Side-chain changes in a nanobody designed against a TerB family tellurite resistance protein

Target, a TerB family tellurite resistance protein from a Sphingobacteriaceae bacterium: MFRKDYLQRQFEEFGKVLATILGFKKSGDMQSFENEIEKAVKTFTALELDALLKMDLESFEKMVKHNETLRPDQIKILADLFYERSFVFDKQEQAEDMKDMLSRAYFLYKRYTQELTANEFNLEVNYRLQMITEIIHQPNLQ

Starting nanobody, numbered sequentially along the chain: DVQLQASGGGSVQAGGSLRLSCVASQNISDFLLVGWYRQVPGSQRERVALIAGGVLYYAGSVEGRFTISRDNAKNSIYLQMNNLKPEDSAVYYCRAMLYGSYWGQGTQVTVSS

In silico complex, binder last:
Amino acid sequence: MFRKDYLQRQFEEFGKVLATILGFKKSGDMQSFENEIEKAVKTFTALELDALLKMDLESFEKMVKHNETLRPDQIKILADLFYERSFVFDKQEQAEDMKDMLSRAYFLYKRYTQELTANEFNLEVNYRLQMITEIIHQPNLQ
Amino acid sequence: DVQLQASGGGSVQAGGSLRLSCVASQNISDFLLVGWYRQVPGSQRERVALIAGGVLYYAGSVEGRFTISRDNAKNSIYLQMNNLKPEDSAVYYCRAMLYGSYWGQGTQVTVSS
Repeated sequence: MFRKDYLQRQFEEFGKVLATILGFKKSGDMQSFENEIEKAVKTFTALELDALLKMDLESFEKMVKHNETLRPDQIKILADLFYERSFVFDKQEQAEDMKDMLSRAYFLYKRYTQELTANEFNLEVNYRLQMITEIIHQPNLQ
Repeated sequence: DVQLQASGGGSVQAGGSLRLSCVASQNISDFLLVGWYRQVPGSQRERVALIAGGVLYYAGSVEGRFTISRDNAKNSIYLQMNNLKPEDSAVYYCRAMLYGSYWGQGTQVTVSS
């Protein structure tokens, strides 16, 4: 009962924050967008965005895989934030920056699905995993 | 449910050009991923070209020869194929993805030596 009510309030609070973040992106206010992302990471996960971004991809993947302090809801919140941040890299010369950020979201979403029981399924997360795979997966030219 | 209609395939000699079109039954401006795939009988579909967010991605074998584009006003996705080679012969499928994945029924491209 208490845990369910807490999670519902967390989802509602994050939903409002995400709407604000998307509003800044739509209006082109990229400084406010980045500031709100940074605040949201700290508020909802107690982590620092700058520290996460300084990790190379291999180190980030290992951290996500072996992390034992983040709850599943925090993992998903962080994944959603990295996912939305990735599409600010919308110029062709930024394609590798977009792929890097999407890879980070992918590792988080993948970890989130591993926290779900066999009877649980998140349709949105599954579709995001498929779409990210299509973007970051290097086709085998052979 | 989104329906995709692919067209523009045909037979052409090596070095020739074709333009593929894919028309969606509804607005696709919100789809974050649209693209073209191709399949040779007995093989899996392979990625040819994608538009993701605002960034274009190409398979190495077609880079510099093929150009993907979209026209949101016409709910259409295009693939301009130049300097075609016999190994480009395949059935070409368009795709659009957001909360689901939708495929066209394919259009045959045949490139003769």

All structures and binding effects described here are computed predictions, not measurements.

The first candidate changes binder Leu33 to Ile in CDR1 and Ala52 to His in CDR2. Both original residues touch target Ile135, and the leucine also meets Met131 and Glu134. Following these changes, predicted binding is severely impaired. No reliable pose emerges, perhaps because histidine overfills the alanine's space, and the starting design stays.

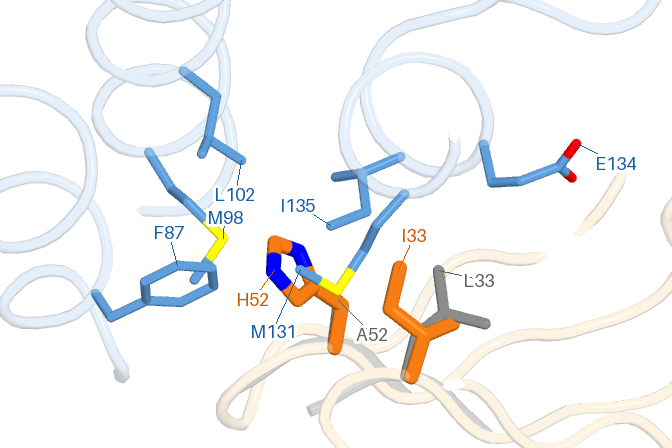
Ala52 to His and Leu33 to Ile overlaid on the earlier pose near target Met131 and Ile135, with old side chains gray, new ones orange and target residues blue. Each close-up shows one of several predicted models, with close polar atoms joined by dashes; a bond that most other predictions lack is treated as absent in the text.

The next candidate combines Leu32 to Asp, Leu33 to Lys, Tyr57 to Met and Ala59 to Met. The leucines cover target Tyr83, Phe87, Met131, Glu134 and Ile135, the tyrosine meets Ala95, Lys99 and Ile135, and the alanine has no steady partner. This binder is predicted to fall far short of the running best. It cannot be placed confidently, plausibly because charges now face a largely hydrophobic patch.

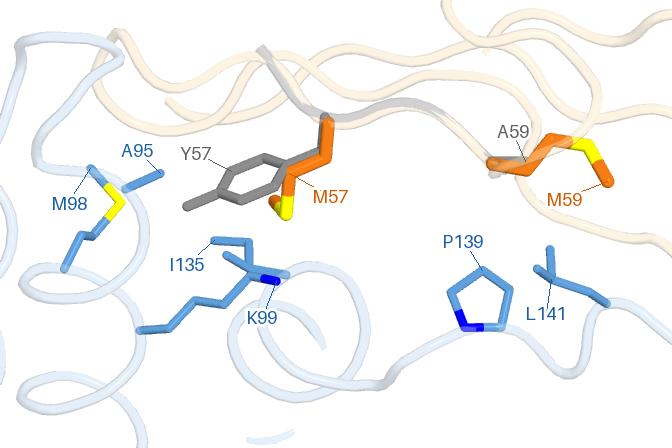
Tyr57 to Met and Ala59 to Met overlaid on the earlier pose near target Ala95, Lys99 and Ile135.

In CDR2, Val55 to Ile is paired with Tyr57 to Phe. The valine rests against target Asp90, Ala95 and Met98, sharing Ala95 with the tyrosine. Predicted affinity is higher than that of the running best, and both changes are kept. Ile55 additionally reaches target Phe89, Lys91 and Gln94, while Phe57 adds target Met98. An extra carbon and a ring without its hydroxyl probably make for closer nonpolar packing, though neither change is tested alone.

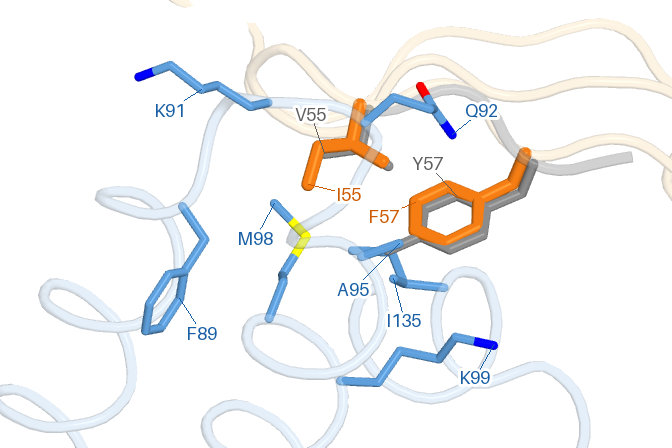
Val55 to Ile and Tyr57 to Phe beside target Phe89, Lys91, Ala95 and Met98.

Leu33 to Arg, Ile55 to Tyr, Leu56 to Phe and Arg95 to Leu come next. Leu33 touches target Met131 and Ile135, and Ile55 lines the target loop around Asp90. The Leu56 backbone hydrogen-bonds to target Gln92, and Arg95 in CDR3 forms a salt bridge with target Glu134. After these changes, modelled binding is much weaker. No dependable pose remains; removing the salt bridge and burying arginine could both contribute.

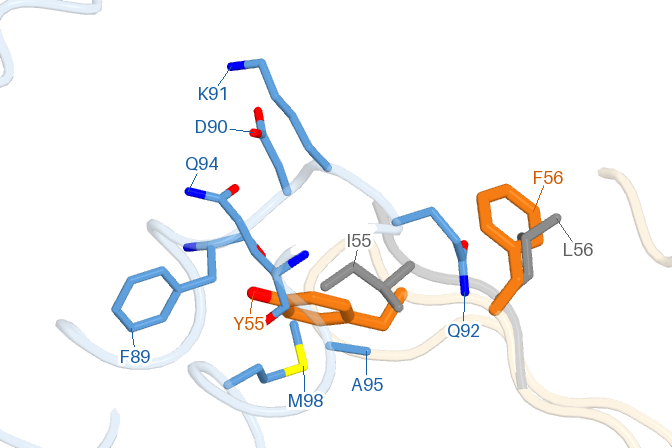
Ile55 to Tyr and Leu56 to Phe overlaid on the earlier pose near target Asp90, Gln92 and Ala95.

Another candidate changes Leu32 to Lys and Leu98 to Asp. Leu32 lies against target Tyr83, Phe87 and Met131, whereas Leu98 in CDR3 only grazes that methionine. The resulting binder is predicted to outperform the running best, and replaces it. Lys32 forms a salt bridge with target Glu84 while retaining Phe87 and Met131, and Asp98 hydrogen-bonds to target Tyr83. Elsewhere, binder Arg47 gains a salt bridge with target Glu134, and binder Ser101 meets target Tyr127. The pair seems to add polar partners while lysine's long aliphatic stem preserves packing.

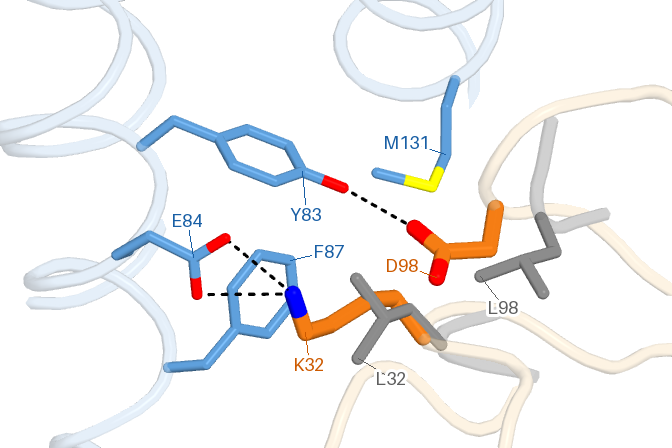
Leu32 to Lys and Leu98 to Asp beside target Tyr83, Glu84, Phe87 and Met131.

Ala52 to Gly is then combined with Gly100 to Met. The alanine sits on target Ile135, and the CDR3 glycine skims target Tyr127. Computed affinity is far below that of the running best. Without a trustworthy pose the cause is uncertain, but removing a packing methyl group and altering backbone flexibility in both loops may matter.

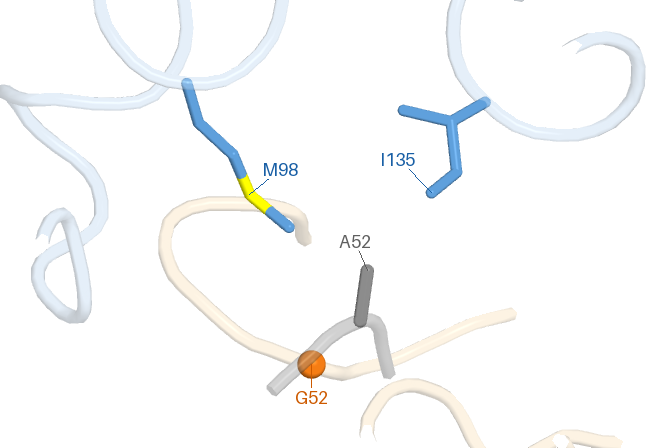
Ala52 to Gly beside target Met98 and Ile135.

The next changes are Gly54 to Arg and Ile55 to Val. The glycine brushes target Asp90, while the isoleucine spans Phe89 through Lys91, Ala95 and Met98. Following these changes, predicted binding is essentially unchanged, and neither is kept. Arg54 forms a salt bridge with target Asp90, but Val55 loses target Phe89 and Lys91, so gain and loss may cancel.

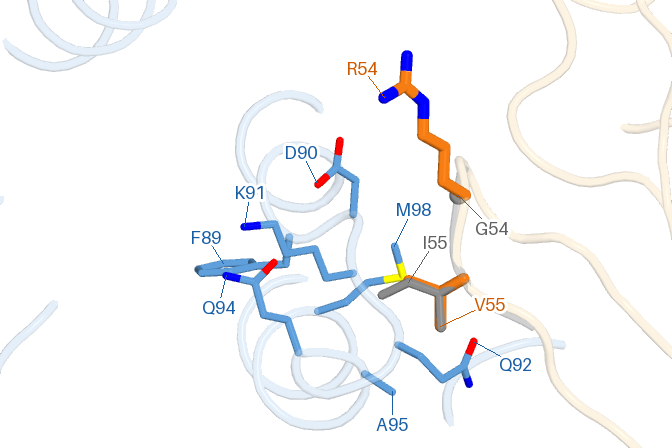
Ile55 to Val and Gly54 to Arg beside target Phe89, Asp90 and Lys91.

A further candidate carries Lys32 to Tyr, Leu50 to Thr, Phe57 to Tyr and Tyr99 to Ile. The lysine pairs with target Glu84, and the phenylalanine covers Ala95, Lys99 and Ile135. Leu50 and Tyr99 lightly touch target Glu134 and Tyr127, respectively. This binder is expected to underperform the running best by a wide margin. Tyr32 offers target Glu84 a hydrogen bond in place of the salt bridge, and Tyr57 leaves its former partners for target Gln138. Both losses are plausible causes.

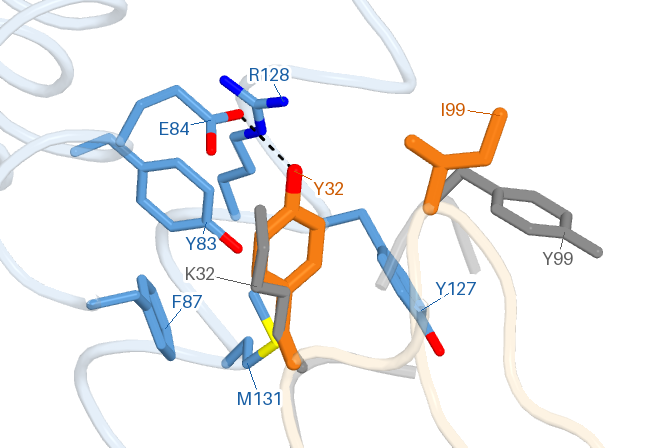
Lys32 to Tyr and Tyr99 to Ile beside target Glu84, Phe87 and Tyr127.

Leu50 to Met, Ile55 to Leu, Asp98 to Tyr and Gly100 to Phe follow. Ile55 lines the target's Asp90 loop and Asp98 bonds to target Tyr83, while the other two make only glancing contact. Predicted affinity is much lower than for the running best. Met50 reaches target Ile135 and Gln138, and Phe100 reaches target Leu123 and Tyr127. These gains apparently cannot offset losses that include the Tyr83 hydrogen bond and packing against target Phe89.

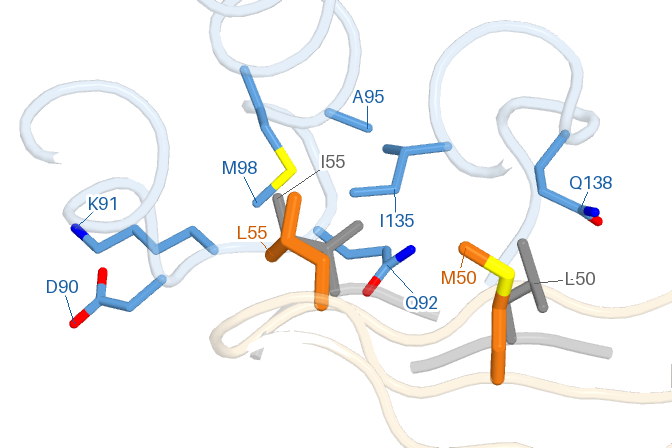
Ile55 to Leu and Leu50 to Met beside target Asp90, Met98, Ile135 and Gln138.

The next candidate has Ala52 to Leu, Gly54 to Tyr, Ile55 to Asp and Ala59 to His, all in CDR2. Ala52 touches target Ile135, Gly54 and Ile55 face the target's Asp90 loop, and Ala59 has no lasting contact. With these changes, modelled binding deteriorates sharply. No convincing pose is found. Leucine may crowd target Ile135, and aspartate would put like charge near target Asp90.

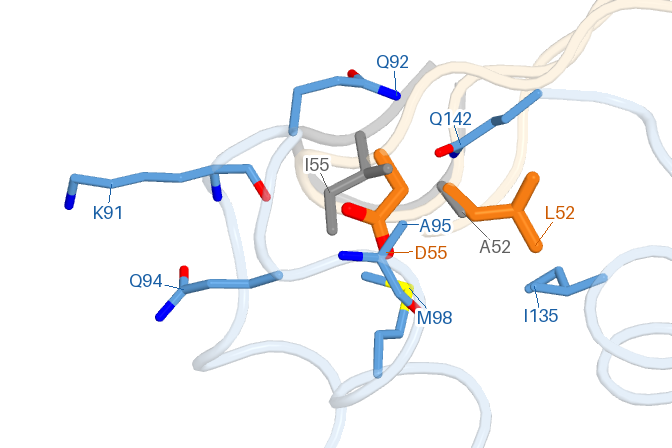
Ile55 to Asp and Ala52 to Leu overlaid on the earlier pose near target Ala95, Met98 and Ile135.

Leu33 to Ile is next joined by Leu56 to Asp, Phe57 to Leu and Tyr58 to Pro. Leu33 and Phe57 share target Ile135, Leu56 bonds to target Gln92, and Tyr58 lacks a steady partner. The binder carrying them is predicted to underperform the running best. Asp56 keeps the backbone bond, but Ile33 loses target Glu134 and Leu57 loses target Ala95 and Lys99. Leucine may be too small to replace the ring.

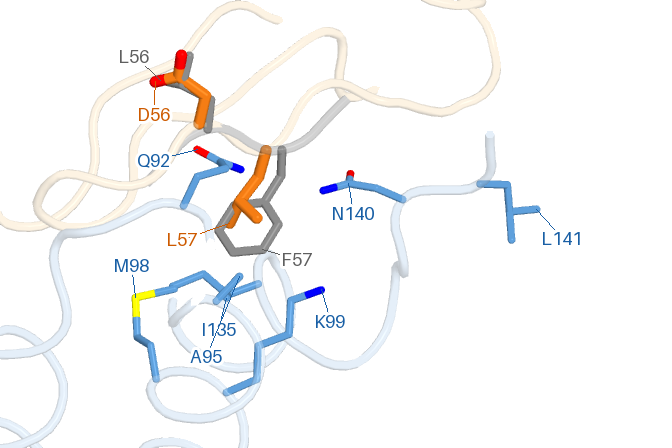
Phe57 to Leu and Leu56 to Asp beside target Gln92, Ala95, Lys99 and Ile135.

Another candidate combines Leu33 to Arg, Leu50 to Phe, Leu56 to Val and Gly100 to Glu. Leu33 rests on target Met131, Glu134 and Ile135, Leu56 bonds to target Gln92, and the others scarcely reach the target. Computed affinity is far lower than for the running best. The binder has no reliable placement, as with the earlier candidates charged at position 33, suggesting that this site needs a nonpolar residue.

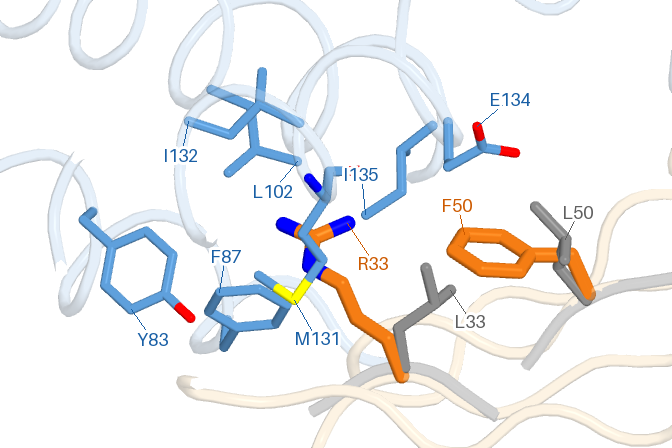
Leu33 to Arg and Leu50 to Phe overlaid on the earlier pose near target Met131, Glu134 and Ile135.

The following changes are Leu50 to Lys, Phe57 to Trp, Tyr58 to Phe and Asp98 to Gly. The leucine grazes target Glu134, the phenylalanine covers Ala95, Lys99 and Ile135, the tyrosine is unengaged, and the aspartate bonds to Tyr83. Afterward, the complex shows impaired predicted binding. Lys50 gains a salt bridge with target Glu134, but Trp57 trades target Ala95 and Lys99 for Gln138 and Leu141, and the Tyr83 bond disappears. The losses seem to outweigh the new ion pair.

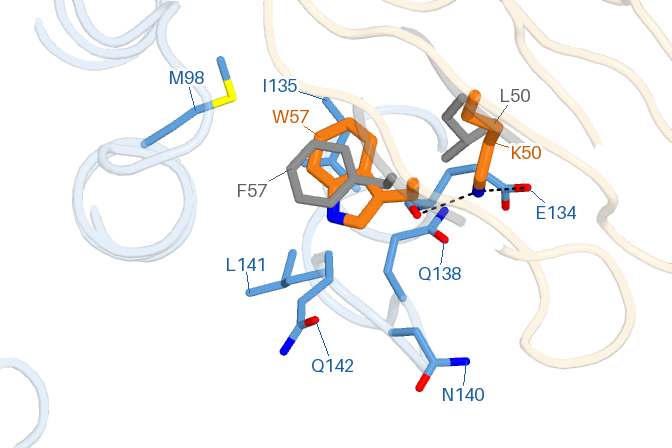
Phe57 to Trp and Leu50 to Lys beside target Glu134, Ile135, Gln138 and Leu141.

Lys32 to Phe, Ala59 to Ile, Asp98 to Tyr and Ser101 to Thr are then made together. The lysine, aspartate and serine engage target Glu84, Tyr83 and Tyr127, respectively; the alanine has no stable partner. This binder is predicted to trail the running best badly. Phe32 lies against target Phe87, Met131 and Ile135, but those three earlier interactions vanish, and nonpolar contact probably cannot replace them.

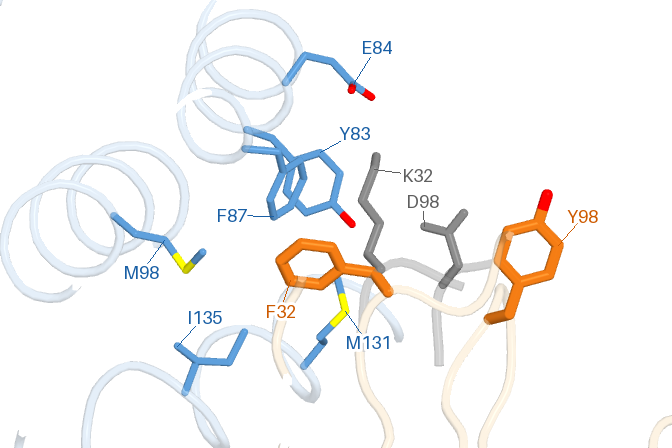
Lys32 to Phe and Asp98 to Tyr beside target Tyr83, Glu84, Phe87 and Met131.

The next candidate carries Leu33 to Val, Gly54 to Lys, Leu56 to Tyr and Tyr99 to Asn. Leu33 meets target Met131, Glu134 and Ile135, and Leu56 bonds to target Gln92, while Gly54 and Tyr99 merely skim target Asp90 and Tyr127. Predicted affinity is higher than for the running best, and all four changes are kept. Val33 touches target Phe87 and Met131, Lys54 leans on target Asp90, and Tyr56 retains the backbone bond. Asn99 hydrogen-bonds to target Glu124 and Arg128, as suits an amide that both donates and accepts. These bonds may help, although no change is isolated.

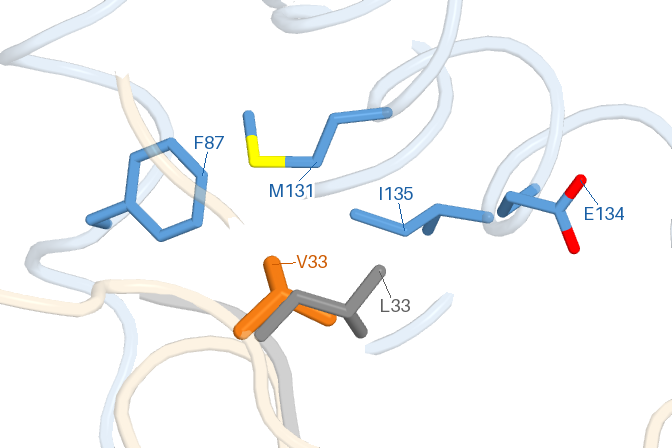
Leu33 to Val beside target Phe87, Met131, Glu134 and Ile135.

This candidate is the overall best and is predicted to bind far better than the start. It carries forward Lys32, Val33, Lys54, Ile55, Tyr56, Phe57, Asp98 and Asn99.

Final sequence: DVQLQASGGGSVQAGGSLRLSCVASQNISDFKVVGWYRQVPGSQRERVALIAGKIYFYAGSVEGRFTISRDNAKNSIYLQMNNLKPEDSAVYYCRAMDNGSYWGQGTQVTVSS

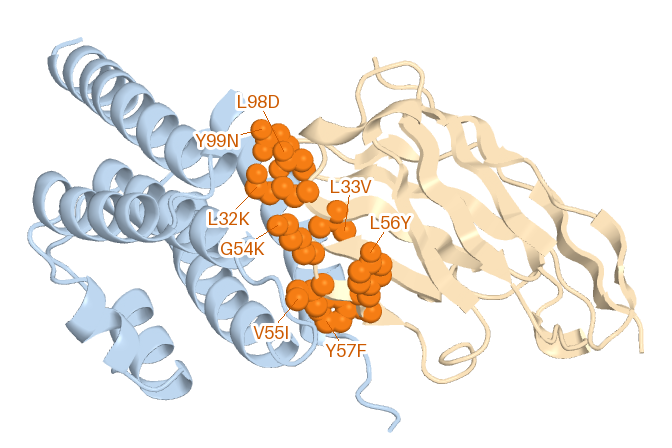
The final complex, with the target pale blue, the binder pale orange and side chains differing from the start as orange spheres.

The predictions favor a closely fitted nonpolar center, although changes made in groups leave individual preferences tentative. On the binder, this means valine or leucine at 33 against target Met131, alanine at 52 against target Ile135, isoleucine at 55 along the target's Asp90 loop, and phenylalanine at 57 across target Ala95, Lys99 and Ile135. Position 56 bonds through its backbone and appears more permissive.

Around that center, the predictions favor matched polar groups: binder Lys32 with target Glu84, despite the like charge of nearby target Lys25; binder Asp98 with target Tyr83; binder Asn99 with target Glu124 and Arg128; and binder Arg95 and framework Tyr37 with target Glu134. They disfavor candidates with a positive charge at 33, a larger or smaller residue at 52, aspartate or tyrosine at 55, a replacement for Phe57, or aromatic rings in place of Lys32 and Asp98.